User: I want to learn what makes a nanobody (VHH) better against a bacterial DUF6966 domain-containing protein. The sequence I have may be just one domain of it.
Target: MILRETTDILREIELLLESCKVGYAVIPKKYREELEKLSSDDSSGNQSVLSEIKRNMFAGMGSLNDVWISEDNGHVVKDEVSVNKELERLRNKLRQILENY
Starting nanobody: QVQLQESGGGLVAAGGSLRLSCAASGNTSIIGATGWYRQAPGKERELVASINTRGSTDYADSVKGRFTISRDNAKNTVYLAMASLKPEDTAVYYCAAVDLNVYTYSEGPYTPKVYWGQGTQVTVSS

The predicted pose of the binder on its target:
């Protein structure tokens, strides 16, 4: 189900970013919590949140597309290459789900 | 705190070129992305181009192929090279920088902290 898959990916992004003390983590957390509050039968409410995720996380300056994890950006990271590879994987997966919806 | 200083604006004939500079100072390590917005008289401010710390760039459709954004990390400066300028490119161009670790709640979605320059005028004569 697209809502469960979206919620799971948002949680993965949230946890990855939190583990590195990336402030952007509040955004996937916010949207995950909004989707968890909605009934799966509330198709209008769910569609509204999914549209907002598309608009706010994948367009414009300050979106998820701009997030990079590094000590230079004030983050806590042991393996910068590894964590950013995972972030890119999750970012692309979320984008693909939302584009197919 | 981050301060942004634009330069390079001016008057240029249609078909001409300009290069805008945005020099950042202060705690520049917090900047996740830098970009250019423009506002023409009677119009809303619009994103023109942005570049992030990954080197990923984004452009408004109206400037693709004509404008190039680039960054010199050693100078903490972002450039907008504008070529094939048209009268409709006339606007005040603003540099903006985003701190992706600071978000403000304003009774809606969290928004990132954005620092703005003062603006530089670009005028393209026909």
């Amino acid at each position: 189900m697209i809502l469960r898959e979206t919620t799971d990916i948002l949680r993965e992004i949230e946890l990855l970013l939190e583990s590195c003390k990336v402030g952007y983590a509040v955004i996937p957390k916010k949207y995950r919590e909004e989707l968890e509050k909605l009934s799966s039968d509330d198709s209008s409410g769910n569609q509204s949140v999914l549209s907002e995720i598309k608009r706010n996380m994948f367009a414009g300056m300050g979106s998820l597309n701009d997030v990079w994890i590094s000590e230079d950006n004030g983050h806590v990271v042991k393996d910068e290459v590894s964590v950013n590879k995972e972030l890119e994987r999750l970012r692309n997966k979320l984008r693909q789900i939302l584009e197919n919806y | 705190q981050v301060q942004l200083q634009e330069s390079g604006g001016g008057l240029v004939a249609a078909g001409g070129s300009l290069r805008l500079s945005c020099a950042a100072s202060g705690n520049t390590s917090i900047i996740g992305a830098t970009g250019w917005y423009r506002q023409a008289p009677g119009k809303e401010r619009e994103l023109v181009a942005s570049i992030n710390t990954r080197g990923s760039t984004d452009y408004a459709d109206s400037v693709k192929g004509r404008f190039t954004i680039s960054r010199d990390n050693a100078k903490n400066t972002v450039y907008l090279a504008m070529a094939s300028l048209k009268p409709e490119d006339t606007a005040v161009y603003y540099c903006a920088a985003v701190d992706l670790n600071v978000y403000t709640y304003s009774e809606g979605p969290y928004t990132p902290k954005v620092y703005w320059g003062q603006g530089t005028q670009v005028t393209v004569s026909s």
Where does the nanobody sit, and what holds it there?

Expert: Residues are numbered sequentially along each chain as shown, not by an antibody scheme. The structures and the verdicts on binding are all computed, not measured: each verdict is a prediction that rests on how a model rates the interface.

The site combines helical stretches of the target (G23 to K30, N65 and D66, E88 and R91) with loops around M61, W68 and N73. It offers greasy surface at V26, I27, M61 and W68, and polar or charged groups at D66, N73, H75, E88 and K30.

On the binder, CDR3 does much of the work. Y103 lies against the target's G23, Y24, V26 and I27, Y110 covers V26 and I27, L100 sits on G62, D66 and V67, and V98 meets M61. N101 hydrogen-bonds to H75 and to the backbones of G23 and N73. In CDR2, N52 hydrogen-bonds to D66 and the backbone of N65, while R54 forms a salt bridge with E88. CDR1 adds A33 against D66, and framework residues Y37 and L47 join S50 on M61.

User: I'd welcome your opinion on whether S29→L in CDR1, together with Y110→K in CDR3, pushes the predicted affinity up or down.

Expert: S29 only grazes the target's D72 and N73, whereas Y110 covers V26 and I27. The predicted direction is down, so the starting design stays the best design so far. The model gives no reliable placement for either new side chain. A likely reason is that lysine puts a charge where an aromatic ring covered greasy residues, though the two mutations can't be separated.

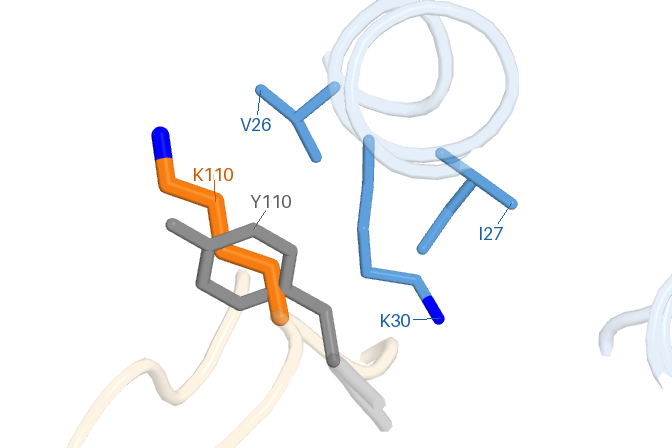
Y110→K near the target's V26, I27 and K30, with the old side chain in gray, the new one in orange and the target's residues in blue. Only one of the repeated predictions is pictured each time, with dashes for its possible hydrogen bonds; some don't hold up in repeat predictions, and the text doesn't count them.

User: Does N52→Y in CDR2 with Y103→K in CDR3 bring about stronger predicted binding than that of the best design so far?

Expert: N52 hydrogen-bonds to the target's D66 and to the backbone of N65, and Y103 lies across G23, Y24, V26 and I27. No, binding weakens by a wide margin in the prediction, and the starting design is kept. The new contacts can't be read with confidence. The pair probably gives up both a polar anchor and an aromatic one, but which loss matters more is open.

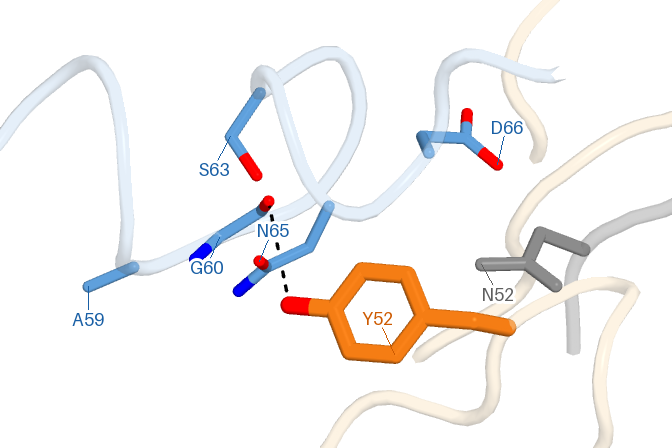
N52→Y beside the target's A59, G60, S63, N65 and D66.

User: If we make N52→I and Y110→L, do we lose predicted affinity?

Expert: At stake are N52's hydrogen bonds to the target's D66 and N65 backbone, and Y110's cover over V26 and I27. Yes, predicted affinity falls, and the starting design remains the reference. The modelled position of the new side chains is too uncertain to interpret. Isoleucine's side chain can't hydrogen-bond, which may be part of the cost; leucine at 110 is greasy but not aromatic, and its share is unknown.

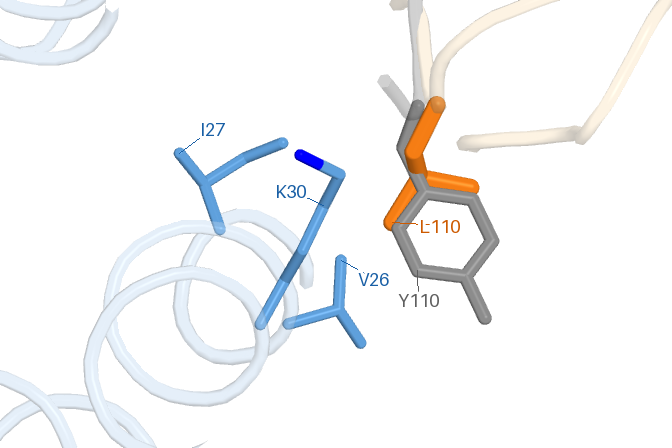
Y110→L near the target's V26, I27 and K30.

User: What's the predicted effect of R54→S in CDR2 plus N101→Y in CDR3?

Expert: R54 pairs with the target's E88, rests on W68 and hydrogen-bonds to the backbone of N65, despite having the like-charged R91 close by. N101 hydrogen-bonds to H75 and to the backbones of G23 and N73. The predicted effect is negative, and strongly so; this variant is dropped. No trustworthy contacts are available for it. Serine has no charge to offer E88, a plausible part of the loss, while tyrosine's part can't be singled out.

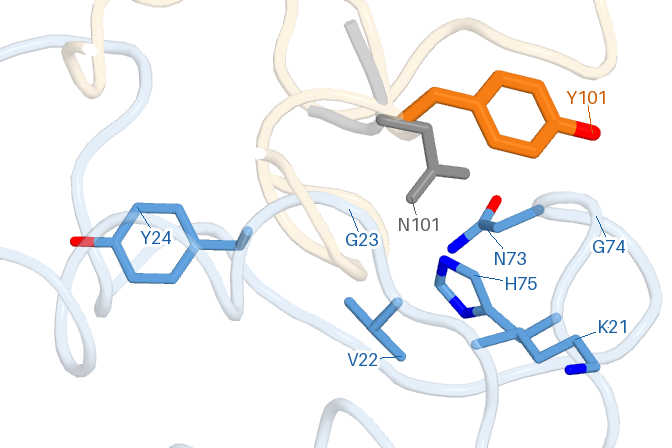
N101→Y, laid onto the earlier design's pose, near the target's K21, V22, G23, Y24, N73, G74 and H75.

User: Do S50→I and R54→A, both in CDR2, make this a weaker binder of the target in the prediction?

Expert: S50 sits on the target's M61, and R54 holds the salt bridge with E88 along with its contacts to W68 and N65. Yes, much weaker, by prediction, so the starting design stands. The model doesn't settle on how the new residues meet the target. Alanine is small and uncharged, so losing the partner for E88 probably hurts; whether isoleucine also does harm is unclear.

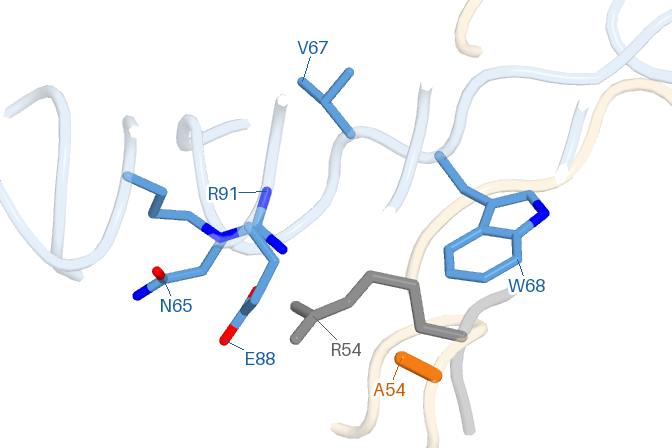
R54→A near the target's N65, V67, W68, E88 and R91.

User: Suppose position 54 stays polar: S50→I with R54→N. Would you expect affinity to go up or down?

Expert: The old contacts are the same: S50 on the target's M61, and R54 on E88, W68 and the N65 backbone. Down, and far down, in the prediction; the starting design is still the best so far. Again, the new contacts are unresolved. Asparagine is polar but neutral, so it too can't replace the charge facing E88. S50→I is present here as well, so arginine's loss isn't isolated.

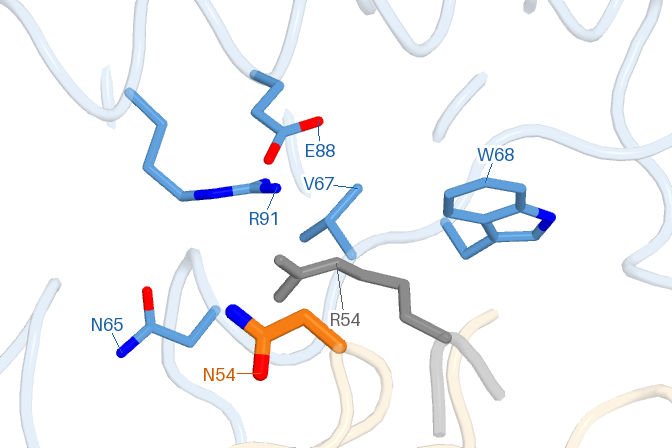
R54→N near the target's N65, V67, W68, E88 and R91.

User: Is stronger binding predicted for T53→I in CDR2 with Y110→R in CDR3 than for the best design so far?

Expert: T53 makes only slight contact with the target's W68 and N73, while Y110 covers V26 and I27. No, the prediction has binding weaken, and neither mutation is carried forward. Where the new side chains settle is uncertain. Arginine brings a positive charge close to the target's K30, which may count against it, but this variant alone can't say what isoleucine does.

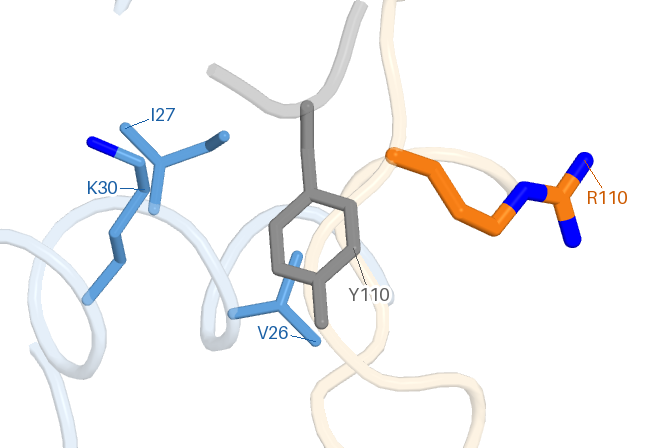
Y110→R, laid onto the earlier design's pose, near the target's V26, I27 and K30.

User: If we make N52→T alone, do we lose predicted affinity?

Expert: N52 hydrogen-bonds to the target's D66 and to the backbone of N65, and also rests against D66. Yes, predicted affinity falls a long way, and N52 stays. With nothing else changed, the loss belongs to this position. The replacement's contacts aren't dependable, but threonine is smaller and lacks asparagine's amide, so it probably can't keep both hydrogen bonds.

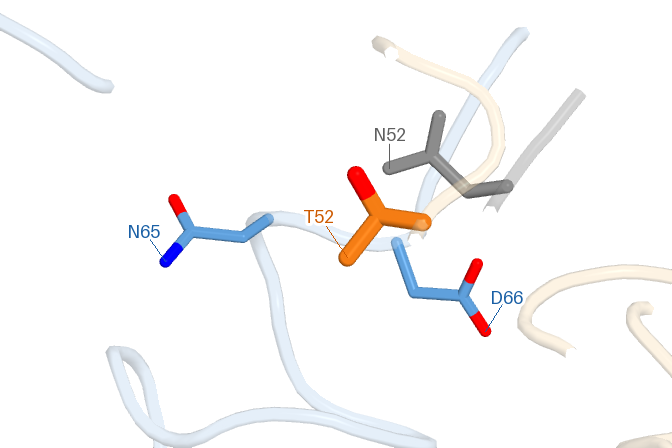
N52→T beside the target's N65 and D66.

User: What does A33→T in CDR1, combined with P109→H in CDR3, do to predicted binding?

Expert: A33 rests against the target's D66, and P109 just reaches K30. Negative, with a large predicted drop, so the starting design is retained. The model offers no firm picture of the new contacts. Threonine is bulkier than alanine and may crowd a close fit, though histidine could equally be involved.

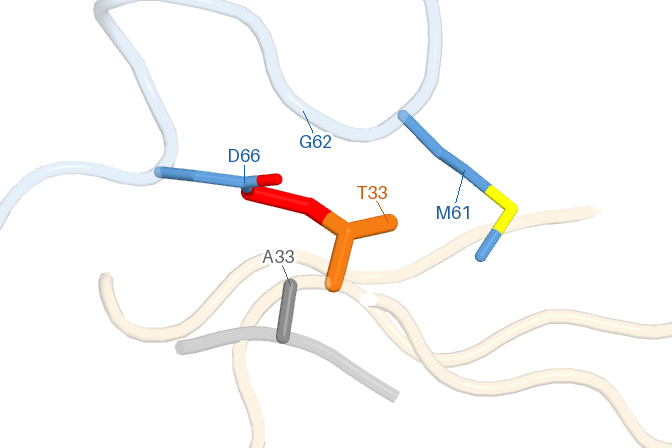
A33→T near the target's M61, G62 and D66.

User: Do S50→T and L100→K make this binder a weaker one in the prediction?

Expert: S50 sits on the target's M61, and L100 in CDR3 covers G62, D66 and V67. Yes, far weaker, according to the prediction, and the starting design holds its place. No clear binding arrangement emerges for the new pair. Lysine swaps a greasy side chain for a charged one, a likely burden beside V67, but the effect of threonine isn't separated from it.

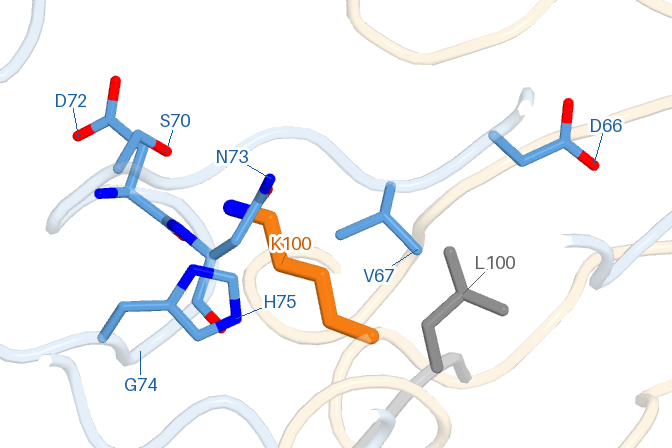
L100→K, laid onto the earlier design's pose, near the target's D66, V67, S70, D72, N73, G74 and H75.

User: I'd like your view on A33→W with Y110→F: does predicted affinity go up or down?

Expert: A33 touches the target's D66, and Y110 covers V26 and I27. Sharply down, the prediction says, leaving the starting design in front. The new contacts remain undefined. Tryptophan is much larger than alanine, so crowding is a reasonable suspicion. Phenylalanine keeps the aromatic ring, but with both mutations present its own effect is hidden.

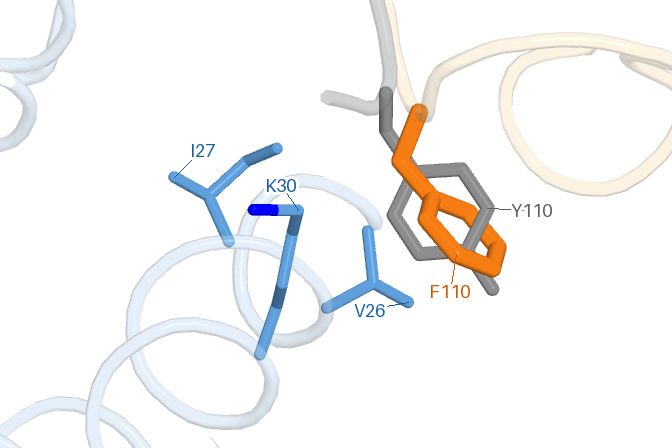
Y110→F, laid onto the earlier design's pose, near the target's V26, I27 and K30.

User: Do I30→Q and G32→N, both in CDR1, bring about stronger predicted binding than that of the best design so far?

Expert: I30 has no steady contact with the target, and G32 only brushes D66. Yes, stronger binding is predicted, and both mutations are carried forward. Q30 now lightly touches the target's N73, and N32 touches D66 and N73 just as lightly. Elsewhere, A33 gains contact with M61, V98 with G62 and Y110 with K30. Polar side chains suit this polar patch, but such light contacts don't fully explain the gain, nor show which mutation matters.

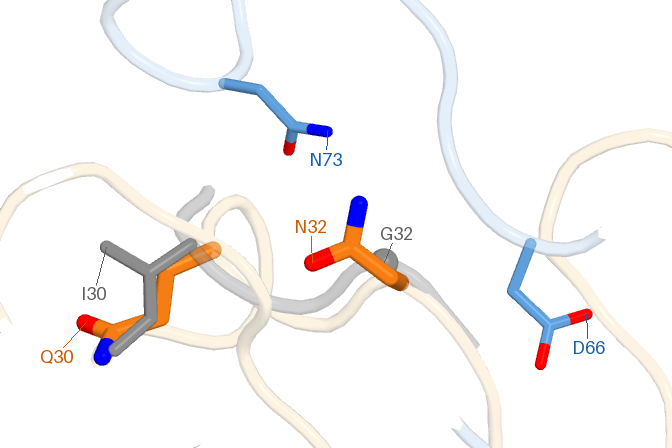
I30→Q and G32→N near the target's D66 and N73.

User: Starting from that Q30/N32 design, if we make T53→I by itself, do we lose predicted affinity?

Expert: T53 has no steady contact with the target here. No, we gain it, in the prediction, and I53 joins the best design so far. The new side chain rests on the target's W68 and N73. In CDR1, the backbones of S29 and Q30 now hydrogen-bond to N73, and N32's side chain to the backbone of D66. Isoleucine's greasy surface probably suits W68. Its earlier appearance in a losing variant came with Y110→R.

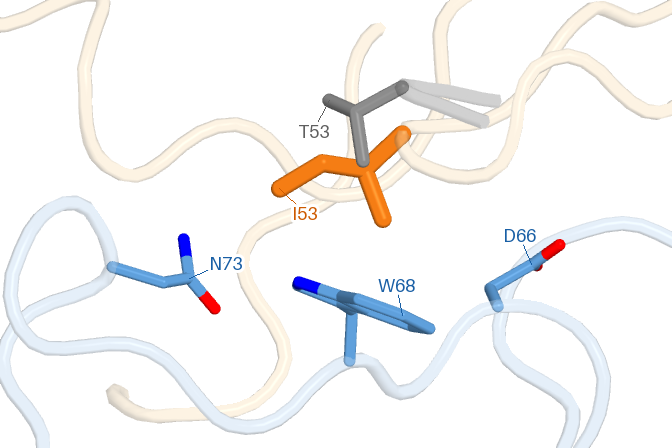
T53→I near the target's D66, W68 and N73.

User: What's the predicted effect of N32→L with V98→S?

Expert: N32 hydrogen-bonds to the target's N73 and to the backbone of D66, and V98 in CDR3 sits on M61 and G62. Negative, and heavily so, as predicted; the design with I53 is kept. The replacements have no dependable contacts to report. Leucine can't make N32's side-chain hydrogen bonds and serine is less greasy than valine, so either could contribute.

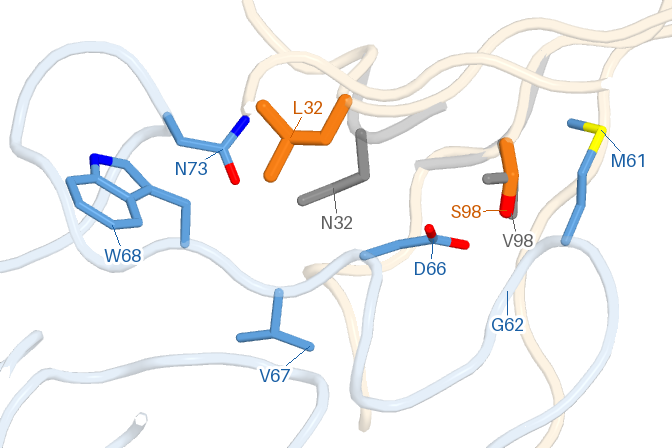
N32→L and V98→S, laid onto the earlier design's pose, near the target's M61, G62, D66, V67, W68 and N73.

User: Does V98→S alone make this binder a weaker binder of the target in the prediction?

Expert: V98 rests on the target's M61 and G62. Yes, far weaker in the prediction, so V98 stays. The model can't place the serine reliably, but a small polar side chain probably covers M61 less well than valine. This mutation is costly without any partner, which leaves the effect of N32→L unresolved.

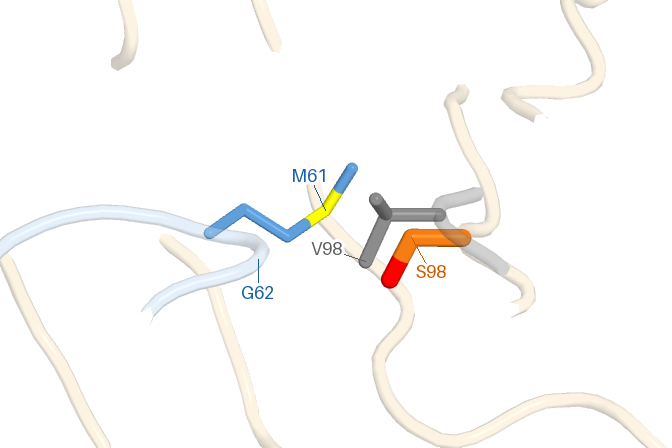
V98→S near the target's M61 and G62.

User: Would L100→Y, on its own, push predicted affinity up or down?

Expert: L100 lies against the target's Y24, G62 and D66, and its backbone hydrogen-bonds with the backbone of Y24. Down, by a large predicted margin, and L100 is retained. How the tyrosine would sit is uncertain. It is bigger than leucine and may not fit the same space, so an added aromatic ring is no automatic benefit.

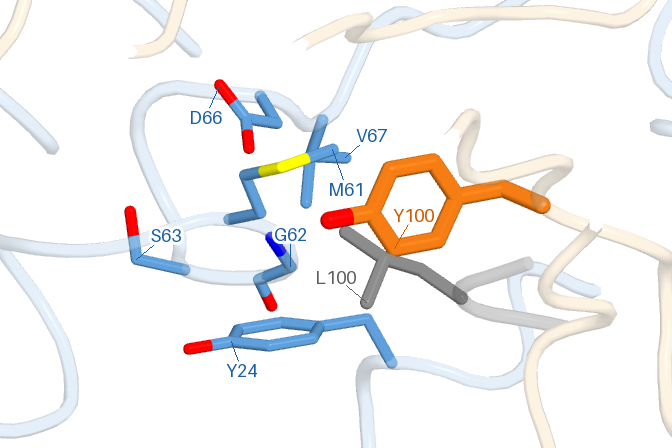
L100→Y near the target's Y24, M61, G62, S63, D66 and V67.

User: Does D58→E in CDR2 with P109→T in CDR3 bring stronger predicted binding than the best design so far?

Expert: D58 only skims the target's G60, and P109 has no steady contact. Yes, the prediction favors the variant, and both mutations are carried forward. E58 now rests on A59, and its side chain hydrogen-bonds to the backbone of G60; T109 still has no steady contact. Glutamate keeps the charge on a longer side chain, which may explain the new reach. The contacts point to E58, but a contribution from T109 isn't ruled out.

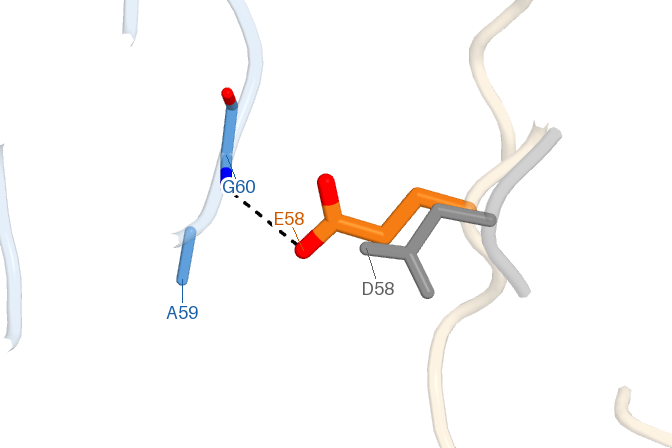
D58→E near the target's A59 and G60.

User: If we make G108→Y and Y110→D, both in CDR3, do we lose predicted affinity?

Expert: G108 just touches the target's K30, while Y110 covers V26, I27 and K30. Yes, predicted affinity falls steeply, and the design with E58 and T109 is kept. This time the contacts are readable: Y108 rests on K30, and D110 forms a salt bridge with it. But the cover over V26 and I27 goes, as do S29's and Q30's hydrogen bonds to D72 and N73. The new charge pair probably doesn't repay those losses.

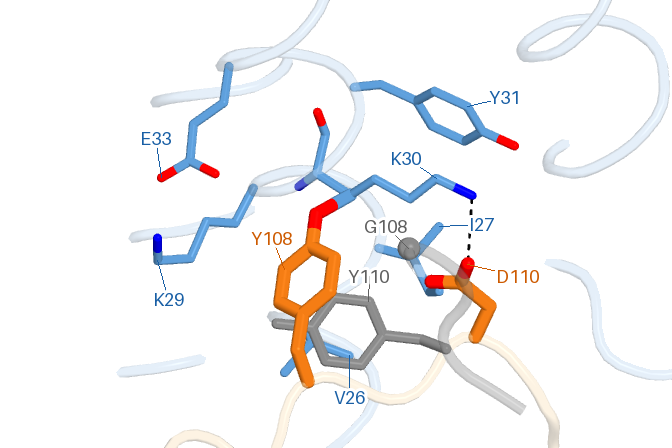
G108→Y and Y110→D near the target's V26, I27, K29, K30, Y31 and E33.

User: And Y103→N with Y110→H: what's the predicted effect on binding?

Expert: Y103 lies across the target's G23, Y24, V26 and I27, and Y110 covers V26, I27 and K30. Negative, with a large predicted loss, so both tyrosines stay. N103 merely grazes G23, while H110 rests on Y24 and I27. L100 gains V67, N101 packs against N73 and Y105 reaches E18, yet the CDR1 hydrogen bonds from S29 and Q30 to D72 and N73 disappear. Small, polar asparagine probably can't replace tyrosine's broad aromatic contact, though histidine's share is unknown.

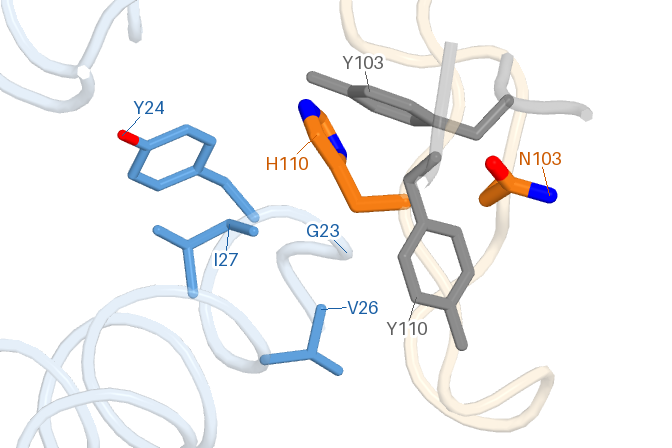
Y103→N and Y110→H, with the old binder laid onto the new pose, near the target's G23, Y24, V26 and I27.

User: Which design comes out best, and what does this target want from a binder?

Expert: The best overall is the design carrying I30→Q, G32→N, T53→I, D58→E and P109→T. It is predicted to bind far better than the starting nanobody, though whether it really binds is unknown.
Final nanobody: QVQLQESGGGLVAAGGSLRLSCAASGNTSQINATGWYRQAPGKERELVASINIRGSTEYADSVKGRFTISRDNAKNTVYLAMASLKPEDTAVYYCAAVDLNVYTYSEGTYTPKVYWGQGTQVTVSS

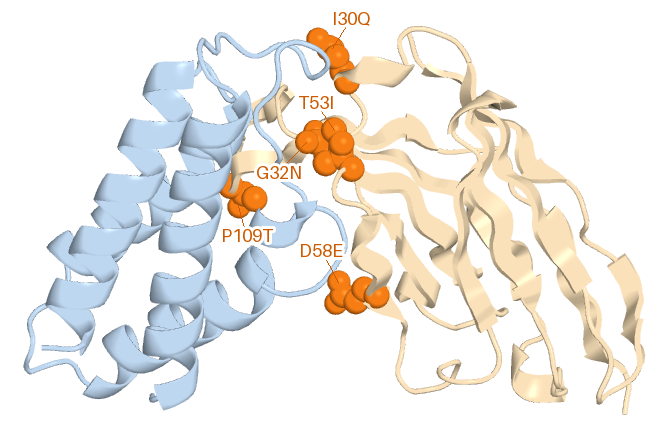
The whole final complex, with the target in pale blue, the binder in pale orange and the side chains that differ from the start as orange spheres.

The clearest lessons come from mutations made alone. The predictions favor asparagine at 52, with its hydrogen bonds to the target's D66 and N65 backbone; even threonine is costly. They favor valine at 98 against M61, where serine loses heavily, and leucine at 100, where tyrosine does too. At 53, greasy isoleucine against W68 is favored over threonine.

Other lessons are less certain because mutations came together. Position 54 seems to want a long, positively charged side chain for E88: serine, alanine and asparagine all appear in losing variants. Tyrosine looks best at 103 and 110, over the greasy stretch around V26 and I27. At 110, lysine, arginine, leucine, phenylalanine, aspartate and histidine all come with losses, but never alone. Small residues at 33 and 50 and asparagine at 101 also look worth keeping, with the same caution.

Around the rim, the predictions favor Q30 and N32 as a pair near D66 and N73, and E58 with T109, where only E58 touches the target.

What to avoid, then, is trading the greasy or aromatic CDR3 contacts for charged or small polar groups, removing the charge that faces E88, or adding bulk where the fit is already close. A new contact isn't enough by itself: D110 gains a salt bridge with K30, yet its variant is still predicted to bind far worse.